A minibinder for bacterial 6-carboxy-5,6,7,8-tetrahydropterin synthase

Target sequence: MPKWIVSKSIEIDASHIVEGYNGPCARLHGHRWRIEASIIVEKLNEIGIGIDFSEIKQKLENLNLDHQHLNDIISPATAESLAKYIFDTLKQQGLNVLKVTVWETPNNKIEYSDD

Starting binder sequence: GLEEKMREFFRKSGEYEKEARKLYKEFKEKAGKNKEARERLKEALETVKEIEDPEEAYETFRIVVRVLIKRVENQ

The site on 6-carboxy-5,6,7,8-tetrahydropterin synthase spans strand residues D13 to S15, I17 and H29 to R32, the loops at A26 to L28 and H67 to H69, and the helical residue D72. The 75-residue binder starts with helix 3 against target R27 and L28, while helix 4 crosses the strands toward target H67 and D72.

All structures and outcomes here are computed predictions, and none has been confirmed by experiment. Each step makes substitutions in the current lead, meaning the best design so far, and is compared with it. Residues belong to the binder unless marked as the target's.

Step 1. Problem: How does the starting design respond to I63T and R71H, both in helix 4? Solution: It ranks worse and the substitutions are dropped. I63 rests against target D13, A14, G30 and H31, and R71 forms a salt bridge with target D72. The variant cannot be placed reliably, so its contacts are unknown. Threonine offers less nonpolar surface and histidine is shorter than arginine and mostly uncharged, so either could be responsible.

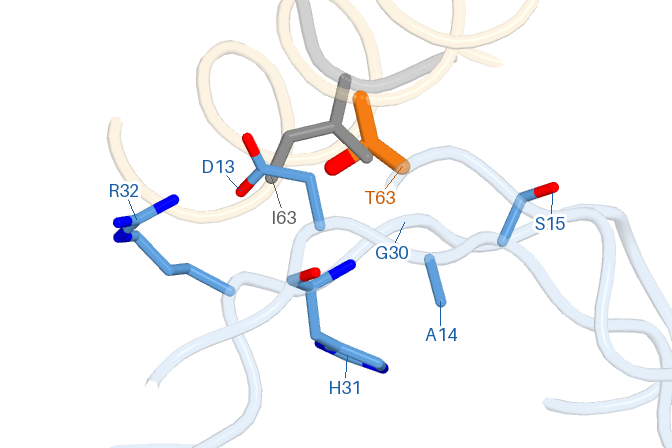
I63T beside target D13, A14, G30 and H31, with the old side chain in gray, the new one in orange and target residues in blue. Throughout, dashed lines are the polar contacts of just the one model drawn; the text goes by what most predictions agree on, which may be fewer bonds.

Step 2. Problem: What comes of E43G in helix 3 with E59M in helix 4? Solution: The ranking is about the same, and the starting design stays. E43 lies against target R27 and L28 and hydrogen-bonds to the latter's backbone, whereas glycine only grazes target R27. Residue 59 hardly reaches target R32 in either form. R62 loses its salt bridge to target D13, and R40 trades packing on target L28 for a hydrogen bond to target H69, which may offset the losses.

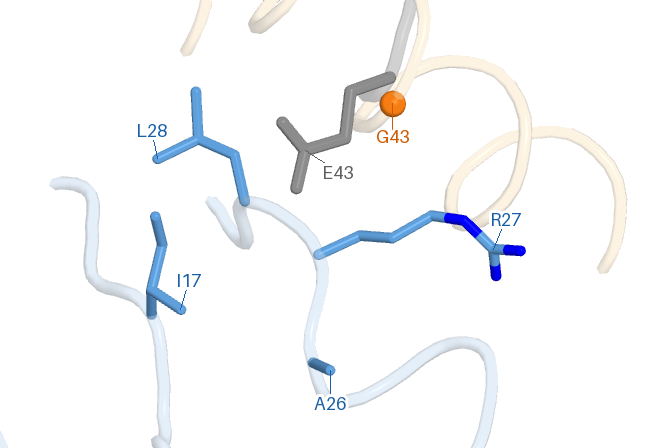
E43G with target I17, A26, R27 and L28.

Step 3. Problem: Where do E50Q in helix 3 and I63Y leave the design? Solution: The pair ranks worse and is set aside. No dependable binding position emerges. Glutamine lacks the charge behind E50's salt bridge with target R27, and a tyrosine ring may be too large for the spot I63 fills on the strands.

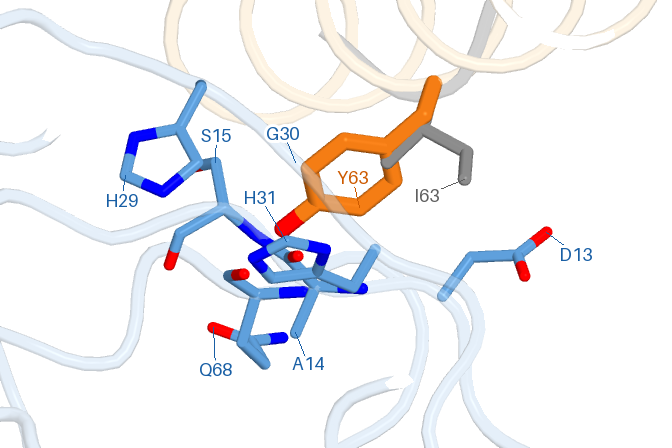
I63Y overlaid on the earlier design's pose, near target D13, A14, G30 and H31.

Step 4. Problem: What happens with T47Y in helix 3 and I63N? Solution: This variant ranks worse, so the starting design remains the current lead. T47 hydrogen-bonds to target R27, a link that the much longer tyrosine might not reproduce. Asparagine puts a polar amide where I63 supplies hydrocarbon packing. Both explanations are tentative because the variant's placement is uncertain.

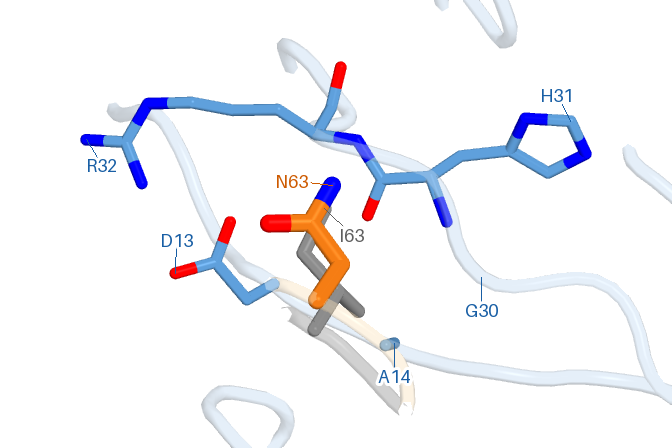
I63N among target D13, A14, G30, H31 and R32.

Step 5. Problem: How do E46K and E50P fare together in helix 3? Solution: They rank roughly level with the current lead and are not kept. E46 only skims target R27 while E50 pairs with its charge, and neither replacement holds a consistent target contact. T47 also loses its hydrogen bond to target R27, while R40 gains one to target H69. The polar links to target R27 therefore seem dispensable in this setting.

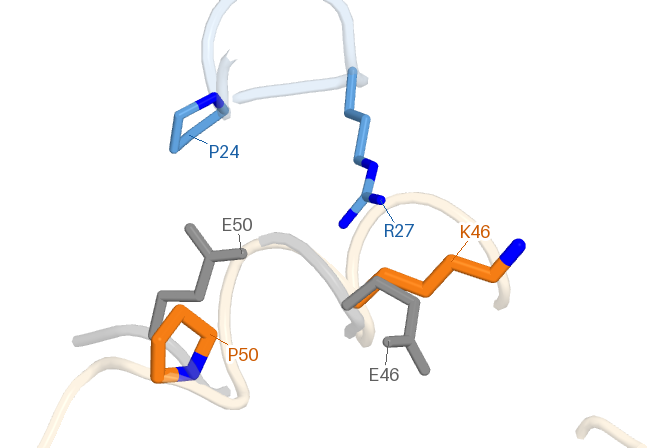
E46K and E50P with target P24 and R27.

Step 6. Problem: What is the effect of R40F and E43M in helix 3? Solution: The design ranks far better and becomes the current lead. R40 leans on target L28, but phenylalanine reaches target I17 and H69 as well. Methionine gives up E43's backbone hydrogen bond and settles against target I17 and L28. T60 gains contact with target G30, and T47 loses its bond to target R27. Covering a hydrophobic patch with nonpolar side chains in place of charged ones probably explains the gain, though neither substitution can be credited alone.

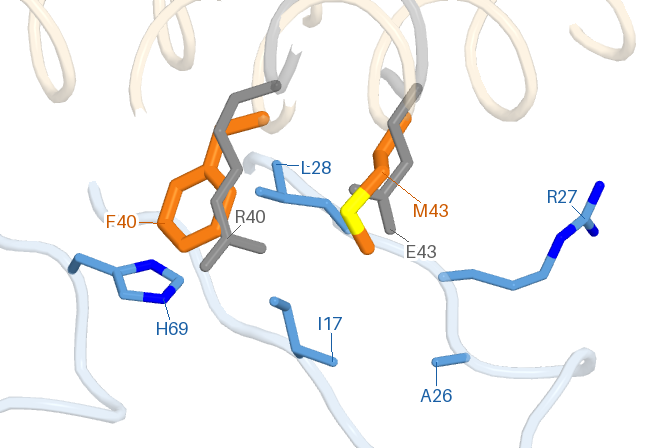
R40F and E43M alongside target I17, R27, L28 and H69.

Step 7. Problem: What follows from R62D and V64Y in helix 4? Solution: The result ranks far worse and is discarded. In the current lead, R62 forms a salt bridge with target D13 despite the nearby positive target R32, and V64 sits against target L28. The variant has no trustworthy modelled arrangement. Aspartate may repel target D13, and tyrosine may crowd a space that accommodates valine.

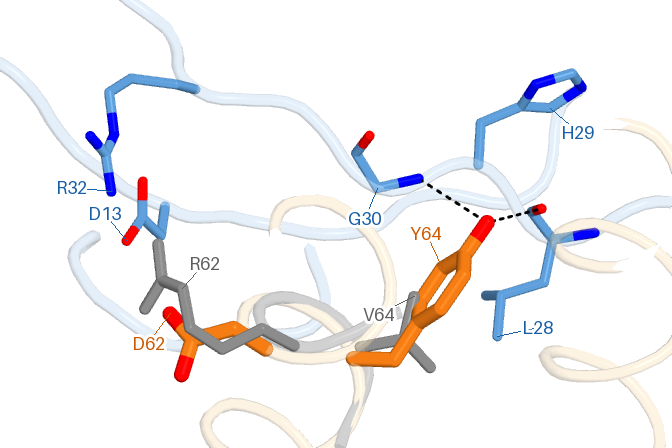
R62D and V64Y with target D13, L28, H29 and R32.

Step 8. Problem: How does helix 4 take to T60N with R71K? Solution: This combination ranks worse, leaving the current lead in place. Asparagine keeps T60's contact with target G30 and adds a hydrogen bond to its backbone. Lysine preserves R71's salt bridge with target D72 but not its packing against target H69. V67 loses touch with target A14 and S15, while A44 meets target L28 and R66 meets target H67. The lost packing may outweigh these additions.

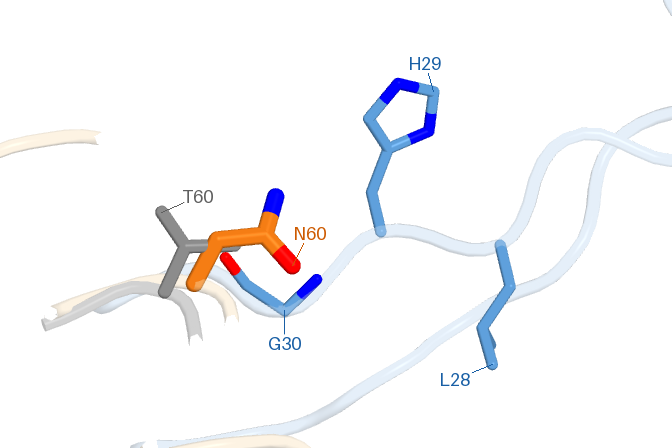
T60N next to target L28, H29 and G30.

Step 9. Problem: What do T47W and I63Q do to the ranking? Solution: They rank far worse, and neither is retained. T47 now hydrogen-bonds to the backbone of target L28 and touches target H29, while I63 covers target D13 and G30 to R32. The prediction cannot position the variant with confidence. A bulky indole and a polar amide plausibly both fit poorly so close to the target's backbone.

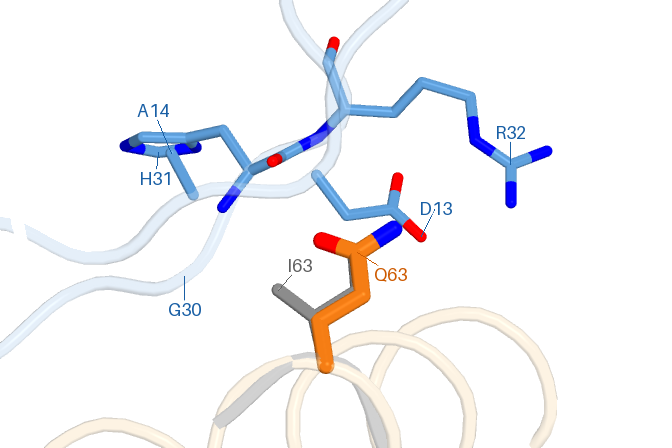
I63Q superimposed on the earlier design's pose, with target D13, G30, H31 and R32.

Step 10. Problem: How does E8S in helix 1 combine with K70H in helix 4? Solution: The pair ranks better, and both join the current lead. Residue 8 has no lasting target contact before or after. Histidine, like K70, lies against target H67, but its backbone hydrogen bond goes to target H67 instead of target D66. T60's packing against target G30 lapses. A compact ring may suit this loop better than a flexible lysine, although an indirect effect of E8S is possible.

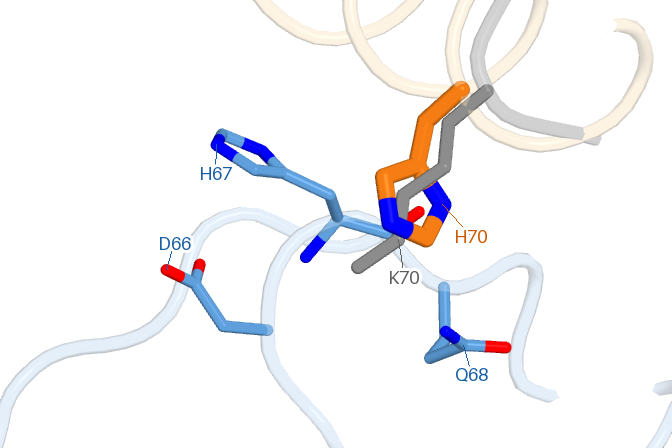
K70H beside target D66, H67 and Q68.

Step 11. Problem: What results from R66E and R71K in helix 4? Solution: The variant ranks worse and is not adopted. R66 merely brushes target H67, whereas glutamate hydrogen-bonds to it while approaching the negative target D13. Lysine maintains the salt bridge with target D72. I63 adds contact with target A14, but M43 loses target I17 and A26, and T47 loses target H29. Looser packing along helix 3 may be the cost.

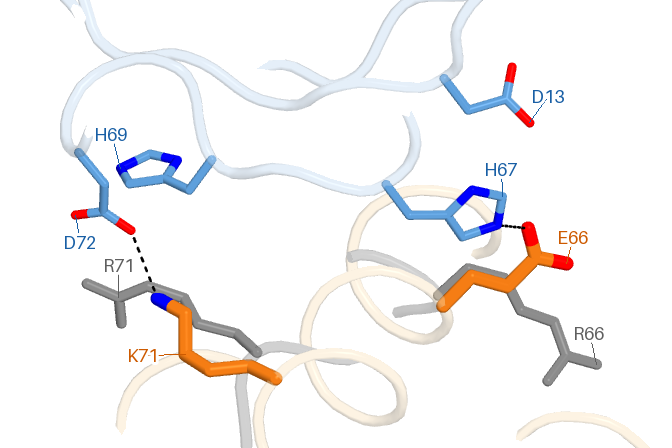
R66E and R71K with target D13, H67, H69 and D72.

Step 12. Problem: How does T47S fare alongside R71K? Solution: Together they rank worse, so the current lead stands. Serine touches target L28 but lacks threonine's hydrogen bond to that backbone and its contact with target H29. Residue 71 still pairs with target D72. T60 gains contacts at target H29 and G30, while M43 parts from target A26 and L28, and I63 from target R32. Reduced nonpolar packing is a possible cause.

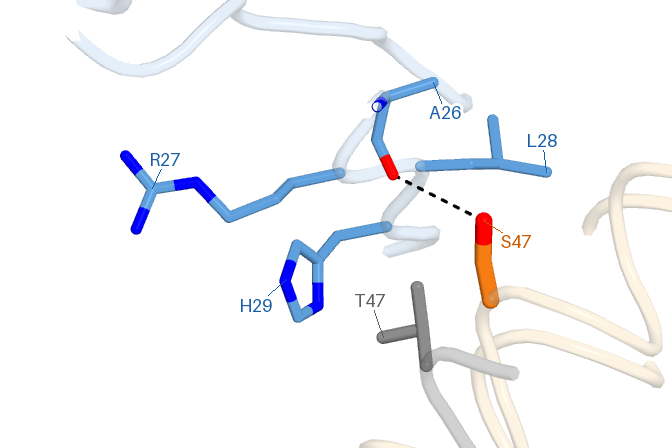
T47S near target A26, R27, L28 and H29.

Step 13. Problem: What happens when A44D in helix 3 accompanies I63L? Solution: The design ranks far worse, and both are rejected. A44 sits at the fringe of target L28, and I63 lies over target D13 and G30 to R32. No reliable complex is predicted for the variant. Aspartate may bring charge too near the hydrophobic patch, and leucine, though nonpolar, branches differently from isoleucine and may fit the strands less well.

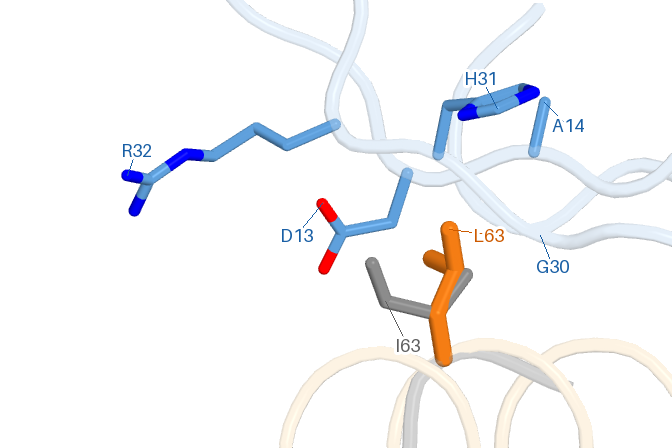
I63L placed on the earlier design's pose, beside target D13, G30, H31 and R32.

Step 14. Problem: Where does a design with I63V and V67R in helix 4 land? Solution: It ranks far worse and goes no further. Valine at 63 retains target D13, G30 and H31, exchanging target R32 for target A14 and S15. V67 nestles among target A14, S15 and H67 to H69; arginine keeps only target H67 and H69 from that set and adds a salt bridge with target D72. T47 and T60 gain packing, but F40 loses target L28 and H69, and M43 loses target I17. The long arginine may be shifting helix 3 off its patch.

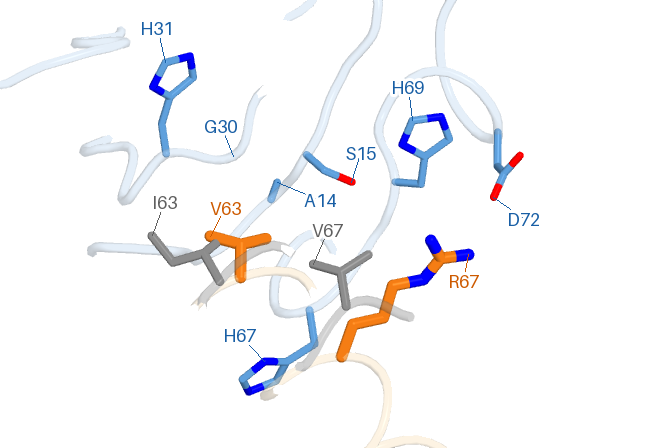
I63V and V67R with target A14, S15, H31, H67, H69 and D72.

Step 15. Problem: What comes of K12G, in a binder loop, with R66E? Solution: This design ranks better and takes over as the current lead. Neither lysine nor glycine at 12 steadily contacts the target. Glutamate again turns a glancing contact with target H67 into a hydrogen bond, despite the like charge of target D13, and R71 gains packing against target H69. Since R66E also appears in step 11, the difference lies with its partners, K12G here and R71K there. The contacts do not reveal what G12 contributes.

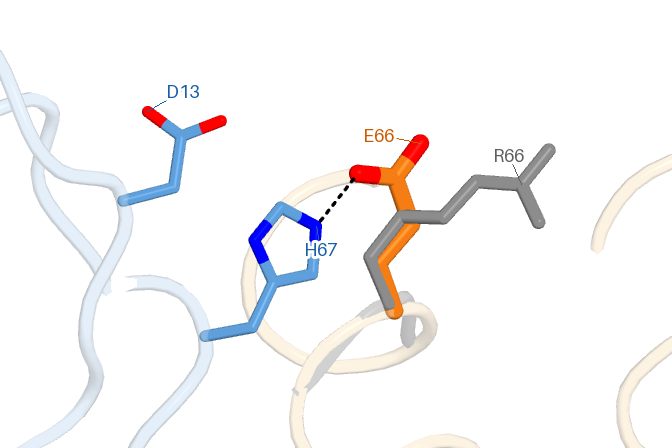
R66E with target D13 and H67.

Step 16. Problem: How do F40Y and R62Q compare with the current lead? Solution: They rank worse and are left behind. Tyrosine keeps phenylalanine's contacts with target L28 and H69 and adds target I17. Glutamine gives up R62's salt bridge with target D13 and finds no stable partner. E59 gains a salt bridge with target R32, but E66 loses its bond to target H67. With the ring still packed, the lost polar links look the likelier cause.

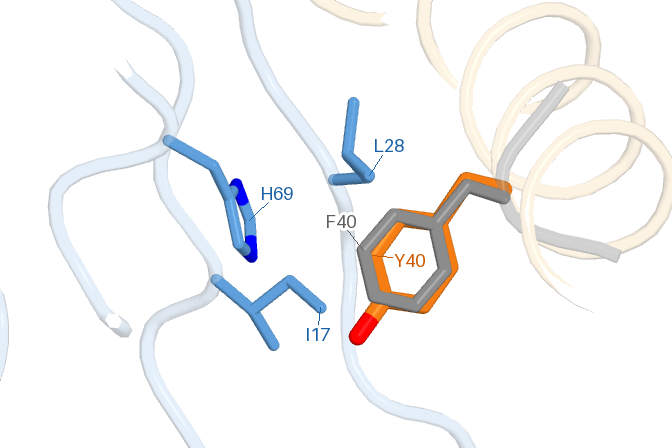
F40Y beside target I17, L28 and H69.

Step 17. Problem: What is the effect of R62E with H70Q? Solution: The variant ranks worse, so R62 and H70 stay. Glutamine reproduces histidine's packing and backbone hydrogen bond at target H67. Glutamate at 62 makes no persistent target contact, and E59 again pairs with target R32. As in step 16, that new pair apparently fails to replace the bridge to target D13, although losing the histidine ring could also matter.

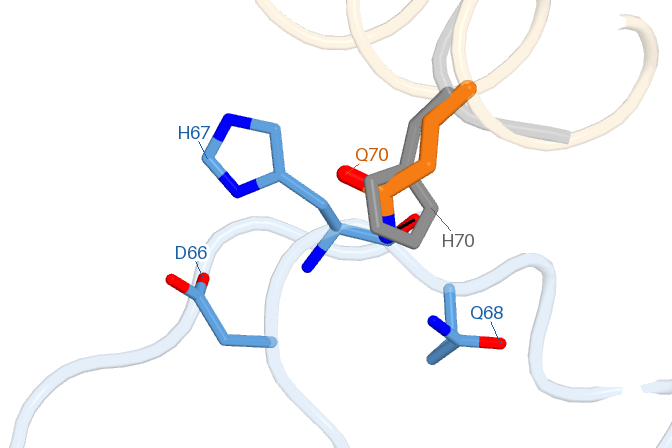
H70Q alongside target D66, H67 and Q68.

Step 18. Problem: How does the design respond to A44L and R71K? Solution: Its rank is essentially unchanged, and the current lead is kept. Leucine, like alanine, scarcely reaches target L28, so the extra bulk seems to add little. Lysine holds the salt bridge with target D72 without arginine's contact with target H69. R71K thus does not always come with a penalty.

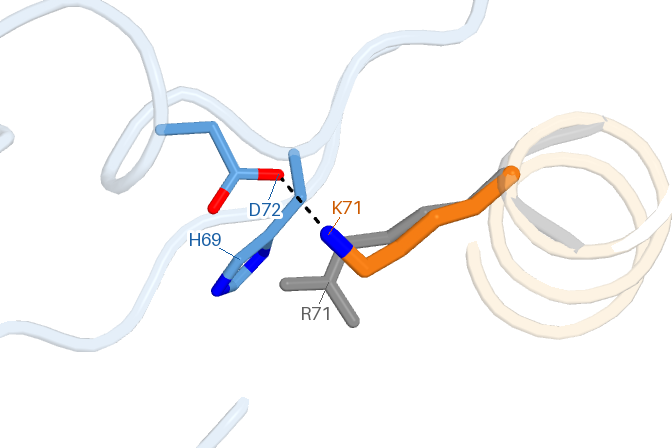
R71K with target H69 and D72.

Step 19. Problem: What follows from T47S and T60S? Solution: The two rank about even with the current lead, which is retained. S47 keeps the hydrogen bond to the backbone of target L28 but loses target H29. S60 hydrogen-bonds to the backbone of target G30, which T60 only grazes. A44 gains packing against target L28 as R71 loses it against target H69, so small gains and losses may cancel.

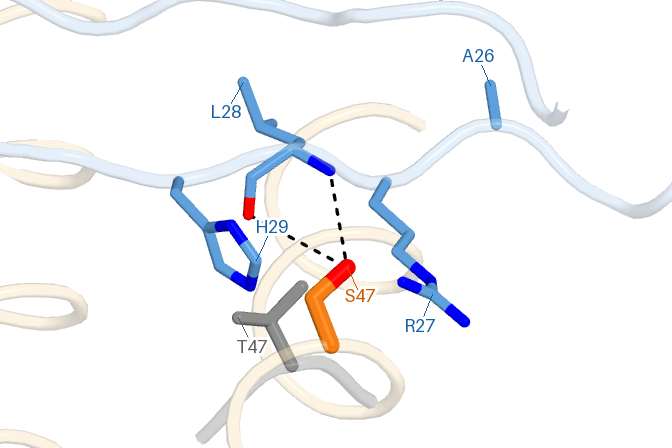
T47S with target residues A26 to H29.

The best design overall comes from step 15. It carries E8S, K12G, R40F, E43M, R66E and K70H, ranks far better than the start, and has a confidently predicted interface.

Final binder sequence: GLEEKMRSFFRGSGEYEKEARKLYKEFKEKAGKNKEAREFLKMALETVKEIEDPEEAYETFRIVVEVLIHRVENQ

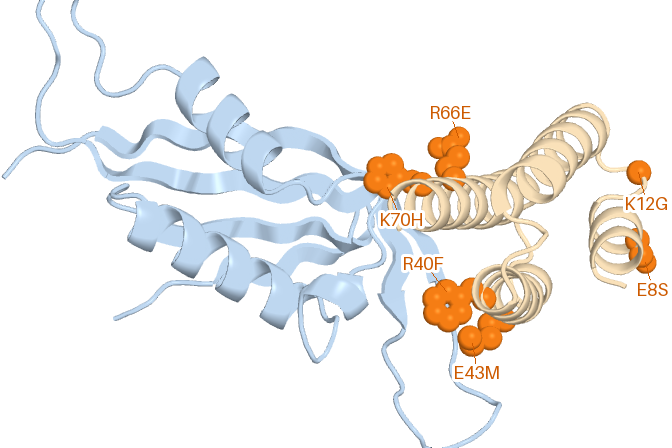
The whole final complex, with the target in pale blue, the binder in pale orange and side chains that differ from the start as orange spheres.

The predictions favor a binder that covers target I17, L28 and H69 with an aromatic ring at 40 and a flexible nonpolar side chain at 43, the pairing behind the largest gain. On helix 4 they favor compact, branched hydrophobic residues: I63 over target D13, A14 and G30 to R32, V64 against target L28, and V67 between the strand at target S15 and the loop at target H67 to H69. Every variant that replaces I63 ranks worse or far worse, though each also carries another substitution.

Around this core, the favored design has R62 facing target D13, R71 facing target D72, and hydrogen bonds from E66 and H70 to target H67. A small hydroxyl side chain at 47 reaches the backbone of target L28, while E50's salt bridge with target R27 appears less important. Judging from paired substitutions, the predictions argue against large aromatics at 47 or 64, polar or bulky residues at 63, a long charged side chain at 67, an acid at 44, and removing the positive charge at 62. An added hydrogen bond or salt bridge does not appear to make up for disturbed packing in the core.